The target is a cyclophilin-like domain-containing protein from Coriobacteriia.

Target sequence: MASQVVLTVGGRAFSATLEDNAATRALTAMLPMTVTMSELNGNEKYCYLESSLPARAERVGSIQAGDIMLFGSDCLVVFYQSFSTGYSYTRLGHIDDAAGLADAVGSGDVEASWQLA

Starting binder sequence: MEELKLYTLKVEGVKLKSEEEVKEFKEKLESRIKNLGKVLGYDVIVEVKPESYSSFTAYVEIPEDDESDFVFDNIGHAALRPVNHANN

Computed backbone of the complex, before any changes:
């Protein structure tokens, strides 16, 4: 069953729908969590999780703002811009409405609270 | 006989304060490179050499095939995300 989560960043709450896979089941077992997410490339925030998740990486081709991905086995990534990529990720989910996400996450490190809806 | 292709990667800009932190960073980086390789379907051989408290060189041997350069591209992308992140 797909899960709903709420990501709170910059004082704003974003609802996200997770895929139903082994990685997302392991991720939801870690929630709630509050983590500092770091900036990369002006299009993503990332953090390393306390434990590795069961990854099934694929060449995703393109990223949409709001996409939630796993890089490697332990790097949780939230994308806030849309672009093409040649890298492999495990798909985790998507923020239902990414409007305002880029403004909420800002340009630097950001505290992010993740919780089951 | 499996052929390996050697790749070299520099990781700079970390700010470490002790030999213990240098050892931890080296071990975490080696582990993450190995794990990323496995996620992509490759058993890579990695050795990270500390050059200073702020600079490291990773030597990565990847089984050579049509995808080994792509595997290394993903490893290089991981190196842009420092392994010693403040919250994990």

All structures and binding effects described here are computed predictions, not measurements.

The first mutant, F70→D/H85→Y/N88→Q, has higher predicted affinity and becomes the parent sequence. In the binder's second helix, D70 replaces a ring lying against target R59 with a complementary charge, forming a salt bridge. Binder position 85 loses its hydrogen bond to target S38, but the terminal Q88 now bonds to target S38 and D109. No single edit can be credited.

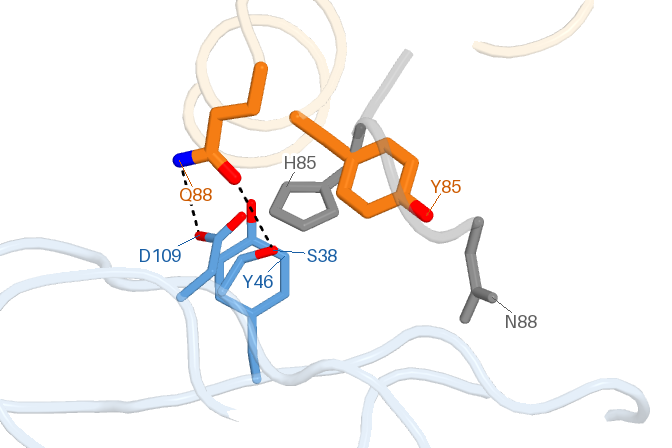
H85→Y and N88→Q near target S38, Y46 and D109, with old side chains gray, new ones orange and target residues blue. Here and below, any dashes link polar atoms that lie close in one sampled model; the text goes by what most predictions agree on, which may be fewer bonds.

R32→K, in the first helix, is predicted to weaken binding, so the parent sequence stands. Lysine forms a salt bridge with target D74 but gives up arginine's contact with target Y48, suggesting that the flat guanidinium group offers something beyond charge.

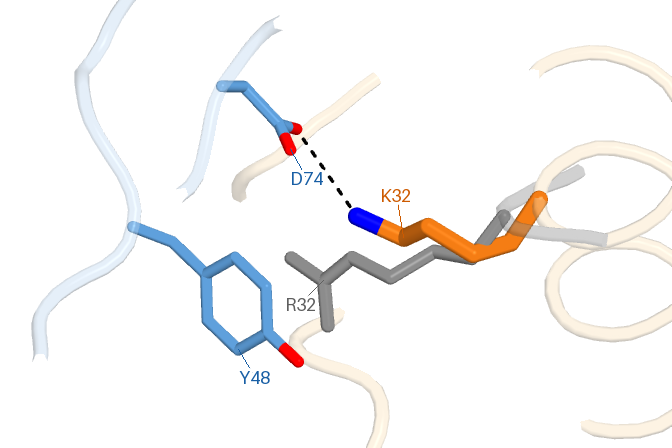
R32→K beside target Y48 and D74.

With H77→F, predicted affinity is higher, and the edit is kept. Both rings rest against target F71 and Y87 from the second helix, although only histidine hydrogen-bonds to target Y89. A less polar ring probably suits this aromatic patch. Further along, binder N84 gains contact with target L40, and binder Y85 a backbone hydrogen bond to target Y46.

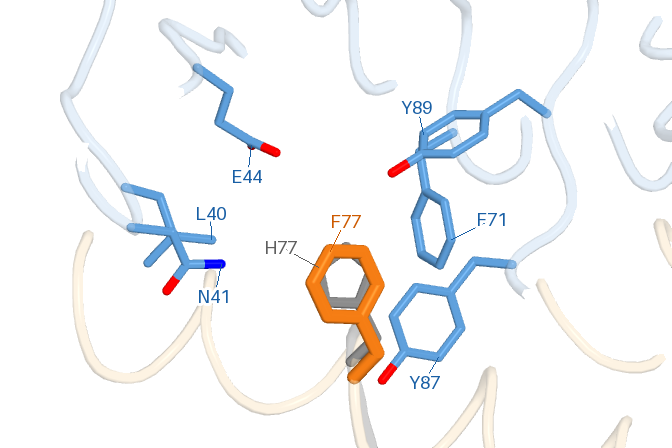
H77→F among target F71, Y87 and Y89.

Predicted affinity falls sharply for R32→K/K38→S/F77→Q, which is discarded. The edits alter binder R32, which meets target Y48 and D74, and binder F77 on the aromatic patch, while binder K38 has no stable partner. The mutant cannot be placed reliably on the target, so its contacts are unknown.

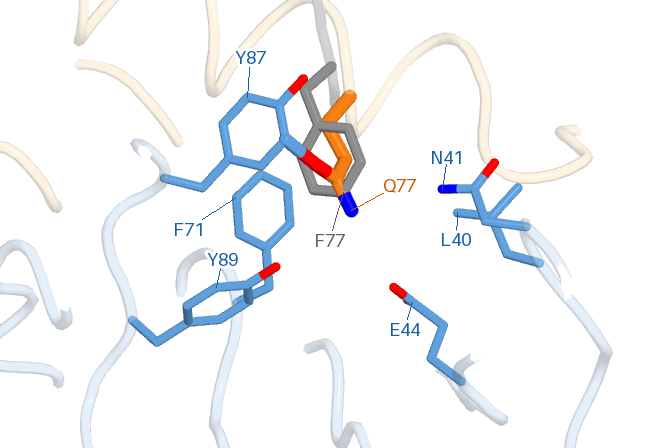
F77→Q with target L40, F71 and Y87.

R32→K/F77→Q is also predicted to weaken binding greatly and is dropped. Again no dependable binding mode emerges. The edit at binder position 38 is thus unnecessary for the loss: replacing the arginine and phenylalanine together suffices.

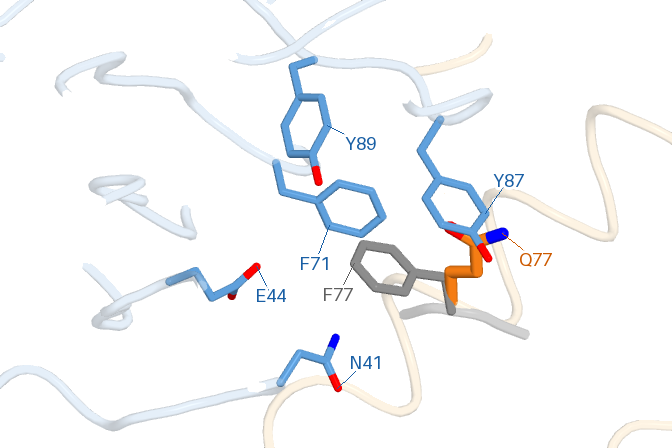
F77→Q near target F71, Y87 and Y89, with the mutant laid onto the earlier design's pose.

N84→S/Y85→L has much lower predicted affinity and is set aside. Near the end of the second helix, serine lacks asparagine's hydrogen bonds to target Y46 and the backbone of target E39. Leucine keeps neither tyrosine's backbone bond to target Y46 nor its contact with target Y48. Together the edits appear to loosen this end of the helix.

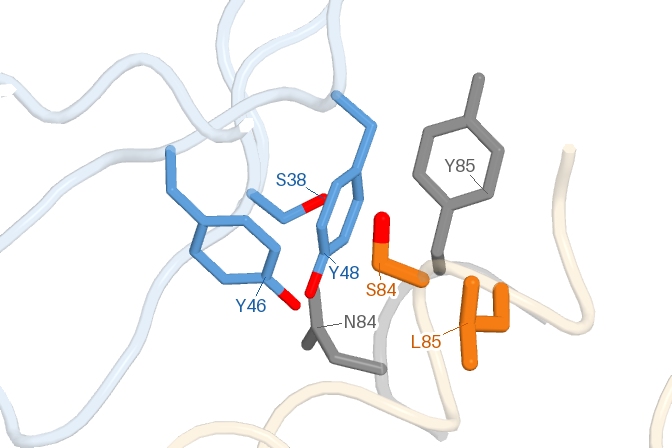
N84→S and Y85→L near target S38, Y46 and Y48.

L36→Y/Q88→S lowers predicted affinity and is not kept. In the first helix, tyrosine retains leucine's contact with target F71 and adds target G72, while the short serine loses glutamine's hydrogen bonds to target S38 and D109. Either the added bulk or the missing bonds could be responsible.

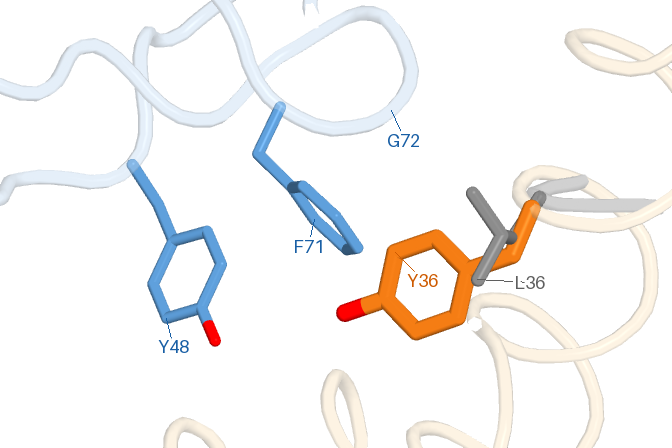
L36→Y beside target F71 and G72.

A large drop in predicted affinity rules out A78→L/L80→D. These second-helix positions still meet target F71 and L40, respectively, but binder R81 and N84 lose hydrogen bonds to target Y46 and E39. Leucine may crowd a site that fits alanine, and aspartate puts a charge against a nonpolar side chain.

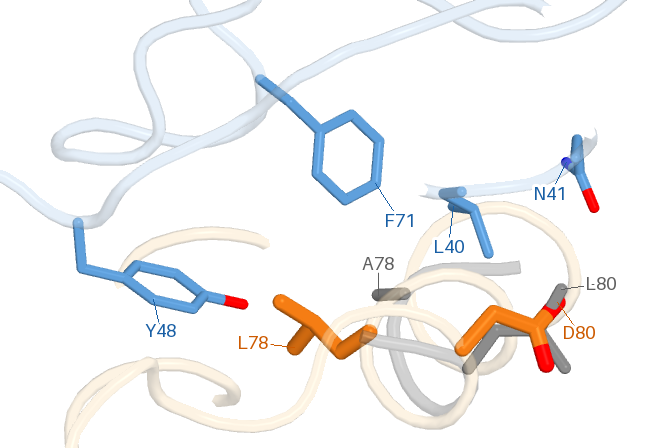
A78→L and L80→D with target L40, Y48 and F71.

F77→Q alone is predicted to weaken binding and is rejected. Glutamine still reaches target F71 and Y87, but its polar amide presumably matches them less well than a phenyl ring. The loss is smaller than with R32→K/F77→Q, suggesting that the two edits compound each other.

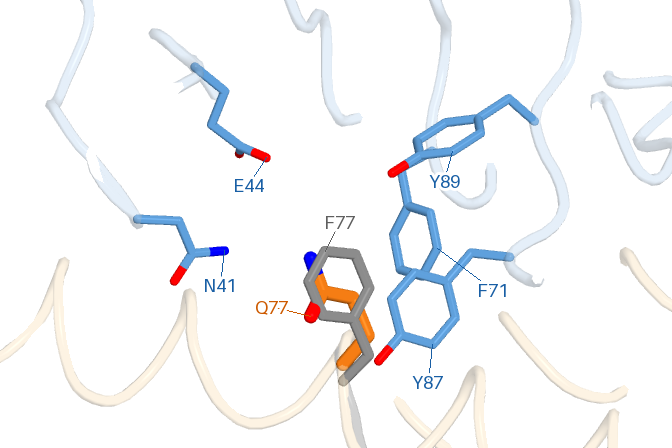
F77→Q among target F71, Y87 and Y89.

For R32→K/G76→Q/F77→Q, predicted affinity is far lower, and the parent sequence stays. Binder G76 has no lasting target contact, and the mutant yields no trustworthy complex. Glutamine there evidently fails to rescue the other two edits.

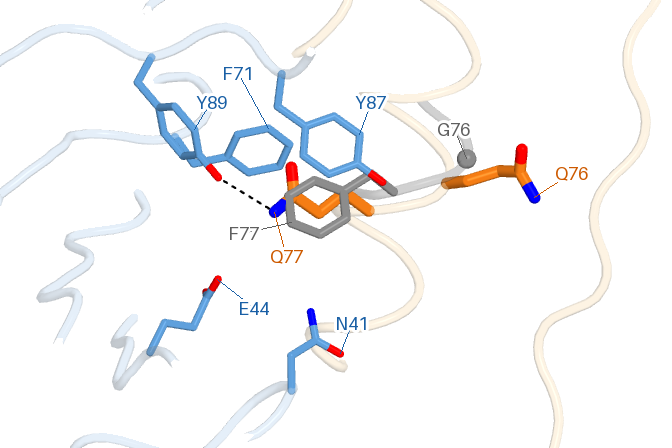
G76→Q and F77→Q near target F71 and Y87.

R32→M/D73→M is predicted to weaken binding severely and is discarded. Methionine cannot reproduce the salt bridge from binder R32 to target D74, whereas binder D73 only grazes target Y87. The arginine is the likelier loss, but the modelled complex is too uncertain to confirm this.

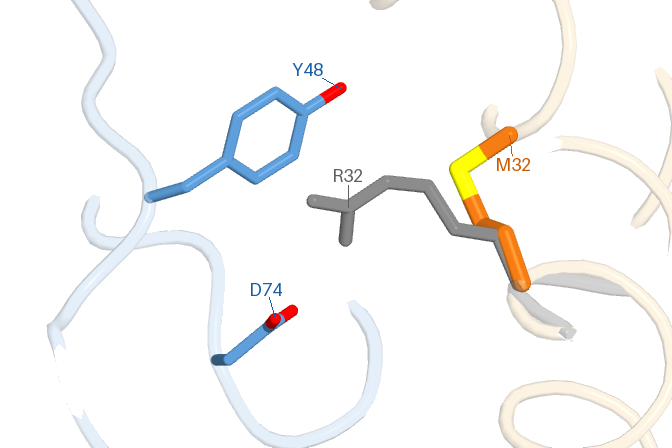
R32→M near target Y48 and D74, with the mutant laid onto the earlier design's pose.

R32→M/D70→I likewise gives much lower predicted affinity and is dropped. Binder M32 holds neither Y48 nor D74 of the target, and binder I70 merely brushes target R59. Each helix loses a salt bridge, which plausibly explains the size of the effect.

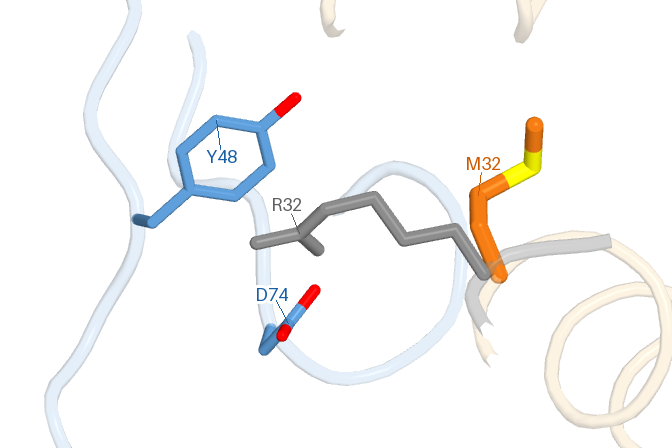
R32→M beside target Y48 and D74.

N35→D/P82→A is predicted to strengthen binding and becomes the parent sequence. Where asparagine has no steady partner, D35 in the first helix hydrogen-bonds to the backbone and side chain of target S73, despite the nearby negative charge of target D74. Binder A82, like proline, hardly reaches target Y48, but restores a backbone amide hydrogen and may relax the second helix. Binder F77 also gains contact with target L40, and binder R81 a hydrogen bond to target Y89. The two edits' contributions cannot be separated.

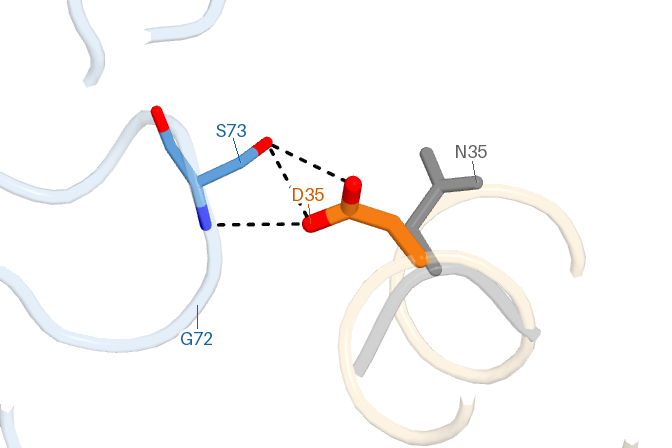
N35→D next to target G72 and S73.

R32→K/L80→N/Y85→H leaves predicted affinity about the same and is not adopted. Binder N80 loses leucine's contact with target L40, while binder H85 stays against target Y46 and Y48. Here binder K32 both touches target Y48 and pairs with target D74, which may explain why lysine is tolerated in this setting.

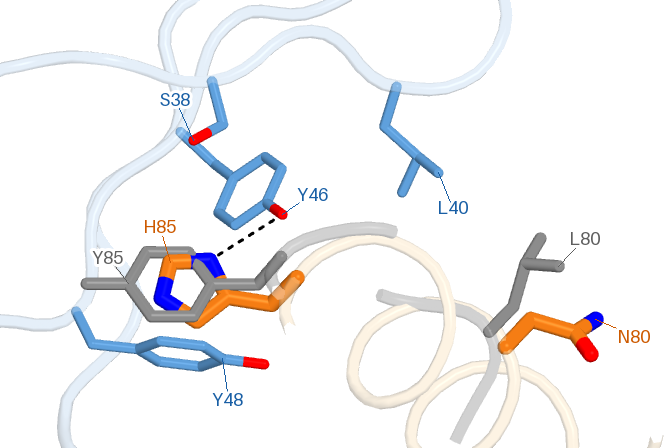
L80→N and Y85→H with target L40, Y46 and Y48.

D70→Y/A82→L/N84→T makes little difference to predicted binding, so the parent sequence remains. Binder Y70 trades the salt bridge with target R59 for hydrogen bonds to target G86 and S88. Binder L82 engages target Y48, while binder T84 lacks asparagine's hydrogen bonds. Gains and losses may cancel.

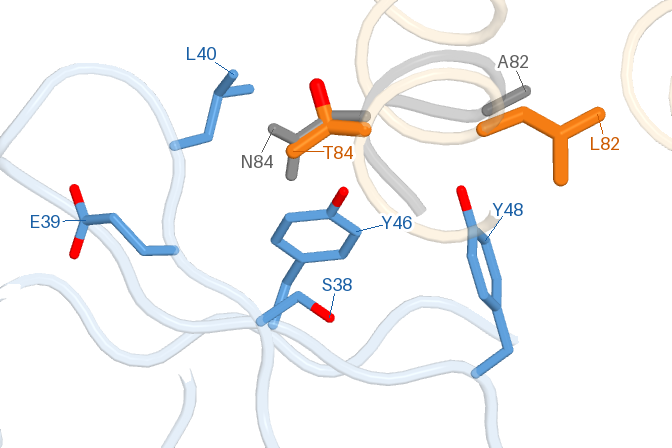
A82→L and N84→T near target E39, L40, Y46 and Y48.

Predicted affinity is essentially unchanged by L40→F/F77→Y/Y85→W, which is not carried forward. Binder F40, in the first helix, makes fuller contact with target S88. Binder Y77 leaves target F71 but hydrogen-bonds to target N41 and E44, and binder W85 extends onto target S38 and C47. The larger aromatic groups seem to fit without net benefit.

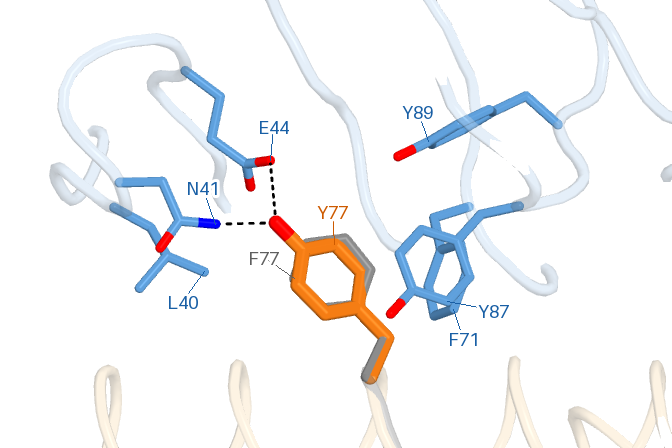
F77→Y among target N41, E44, F71 and Y87.

N74→R greatly lowers predicted affinity and is rejected. This second-helix asparagine nestles against target F71 and Y87 and bonds to the backbone of target S88. Arginine finds other hydrogen bonds, but loses target F71 and brings positive charge close to target R59. Repulsion and poorer fit are the likely costs.

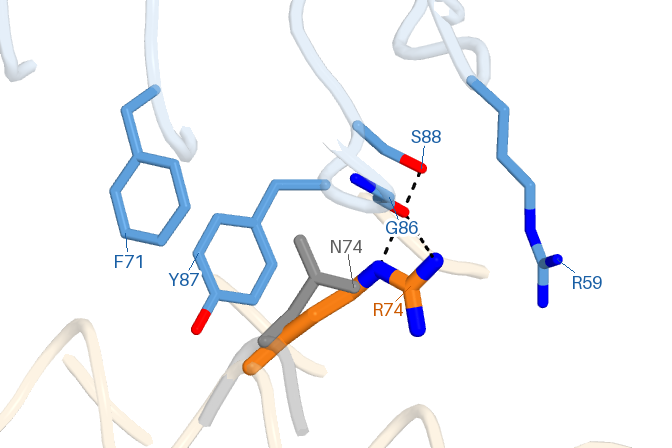
N74→R with target R59, F71, Y87 and S88.

Y85→K has no appreciable effect on predicted affinity, and tyrosine is retained. Lysine gives up packing against target Y46 but preserves the backbone bond to it and the contact with target Y48. Those shared interactions may matter more than the ring.

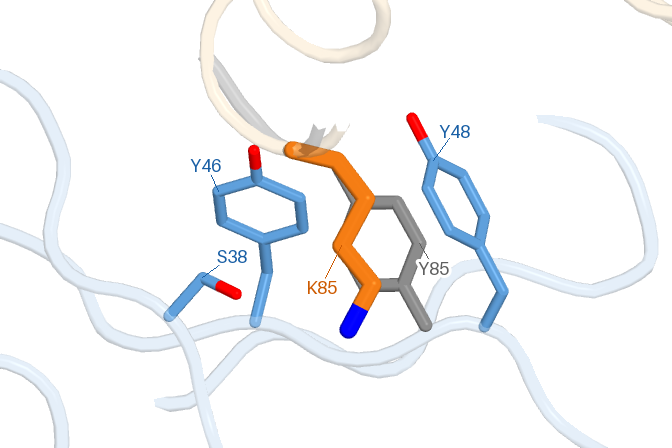
Y85→K beside target Y46 and Y48.

E67→W/N74→Y is predicted to weaken binding and is not kept. Tryptophan removes a second-helix salt bridge to target R59 and finds no replacement partner. Binder Y74 hydrogen-bonds to target G86 and S88 but, like arginine, loses target F71. Either edit could account for the decline.

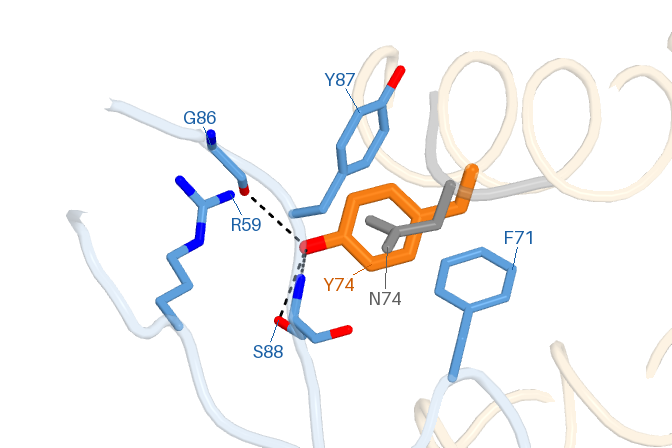
N74→Y near target F71, G86, Y87 and S88.

The best design overall carries N35→D/F70→D/H77→F/P82→A/H85→Y/N88→Q. Its interface is modelled with confidence, and its predicted affinity is far higher than that of the starting binder.

Final binder sequence: MEELKLYTLKVEGVKLKSEEEVKEFKEKLESRIKDLGKVLGYDVIVEVKPESYSSFTAYVEIPEDDESDDVFDNIGFAALRAVNYANQ

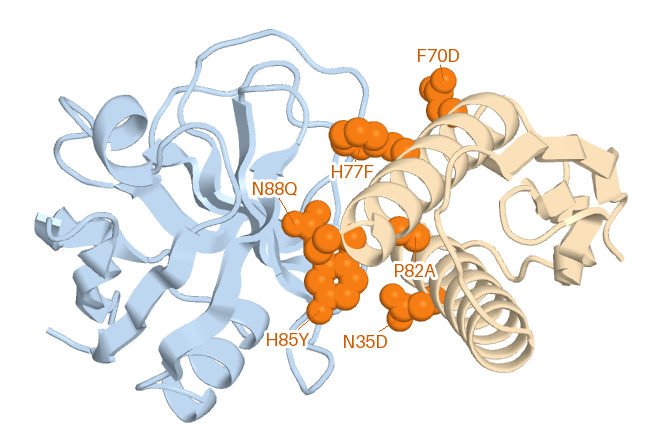
The final complex, with the target pale blue, the binder pale orange and side chains that differ from the start as orange spheres.

The predictions favor a binder that covers target L40, F71 and Y87 with a largely nonpolar surface: an aromatic ring at binder position 77, supported by L36, A78 and L80, with a compact asparagine at 74. Around this patch they favor complementary polar groups. Binder R32 lies by target Y48 and D74, binder D35 bonds to target S73, and binder E67 and D70 pair with target R59. Binder R81, never edited, pairs with target E44. Toward the binder's C terminus, hydrogen bonds from N84, the backbone of position 85 and possibly Q88 appear useful, and alanine at 82 is part of a favorable pair of edits. Position 85 accepts several side chains that preserve contact with target Y46 and Y48.

The predictions disfavor glutamine at binder position 77, especially alongside lysine at 32, and arginine at 74. With less certainty, since these edits occur only in combinations, they also argue against methionine at 32, tyrosine at 36 or 74, losing the acid at 67, bulk at 78 with charge at 80, and serine at 84 with leucine at 85.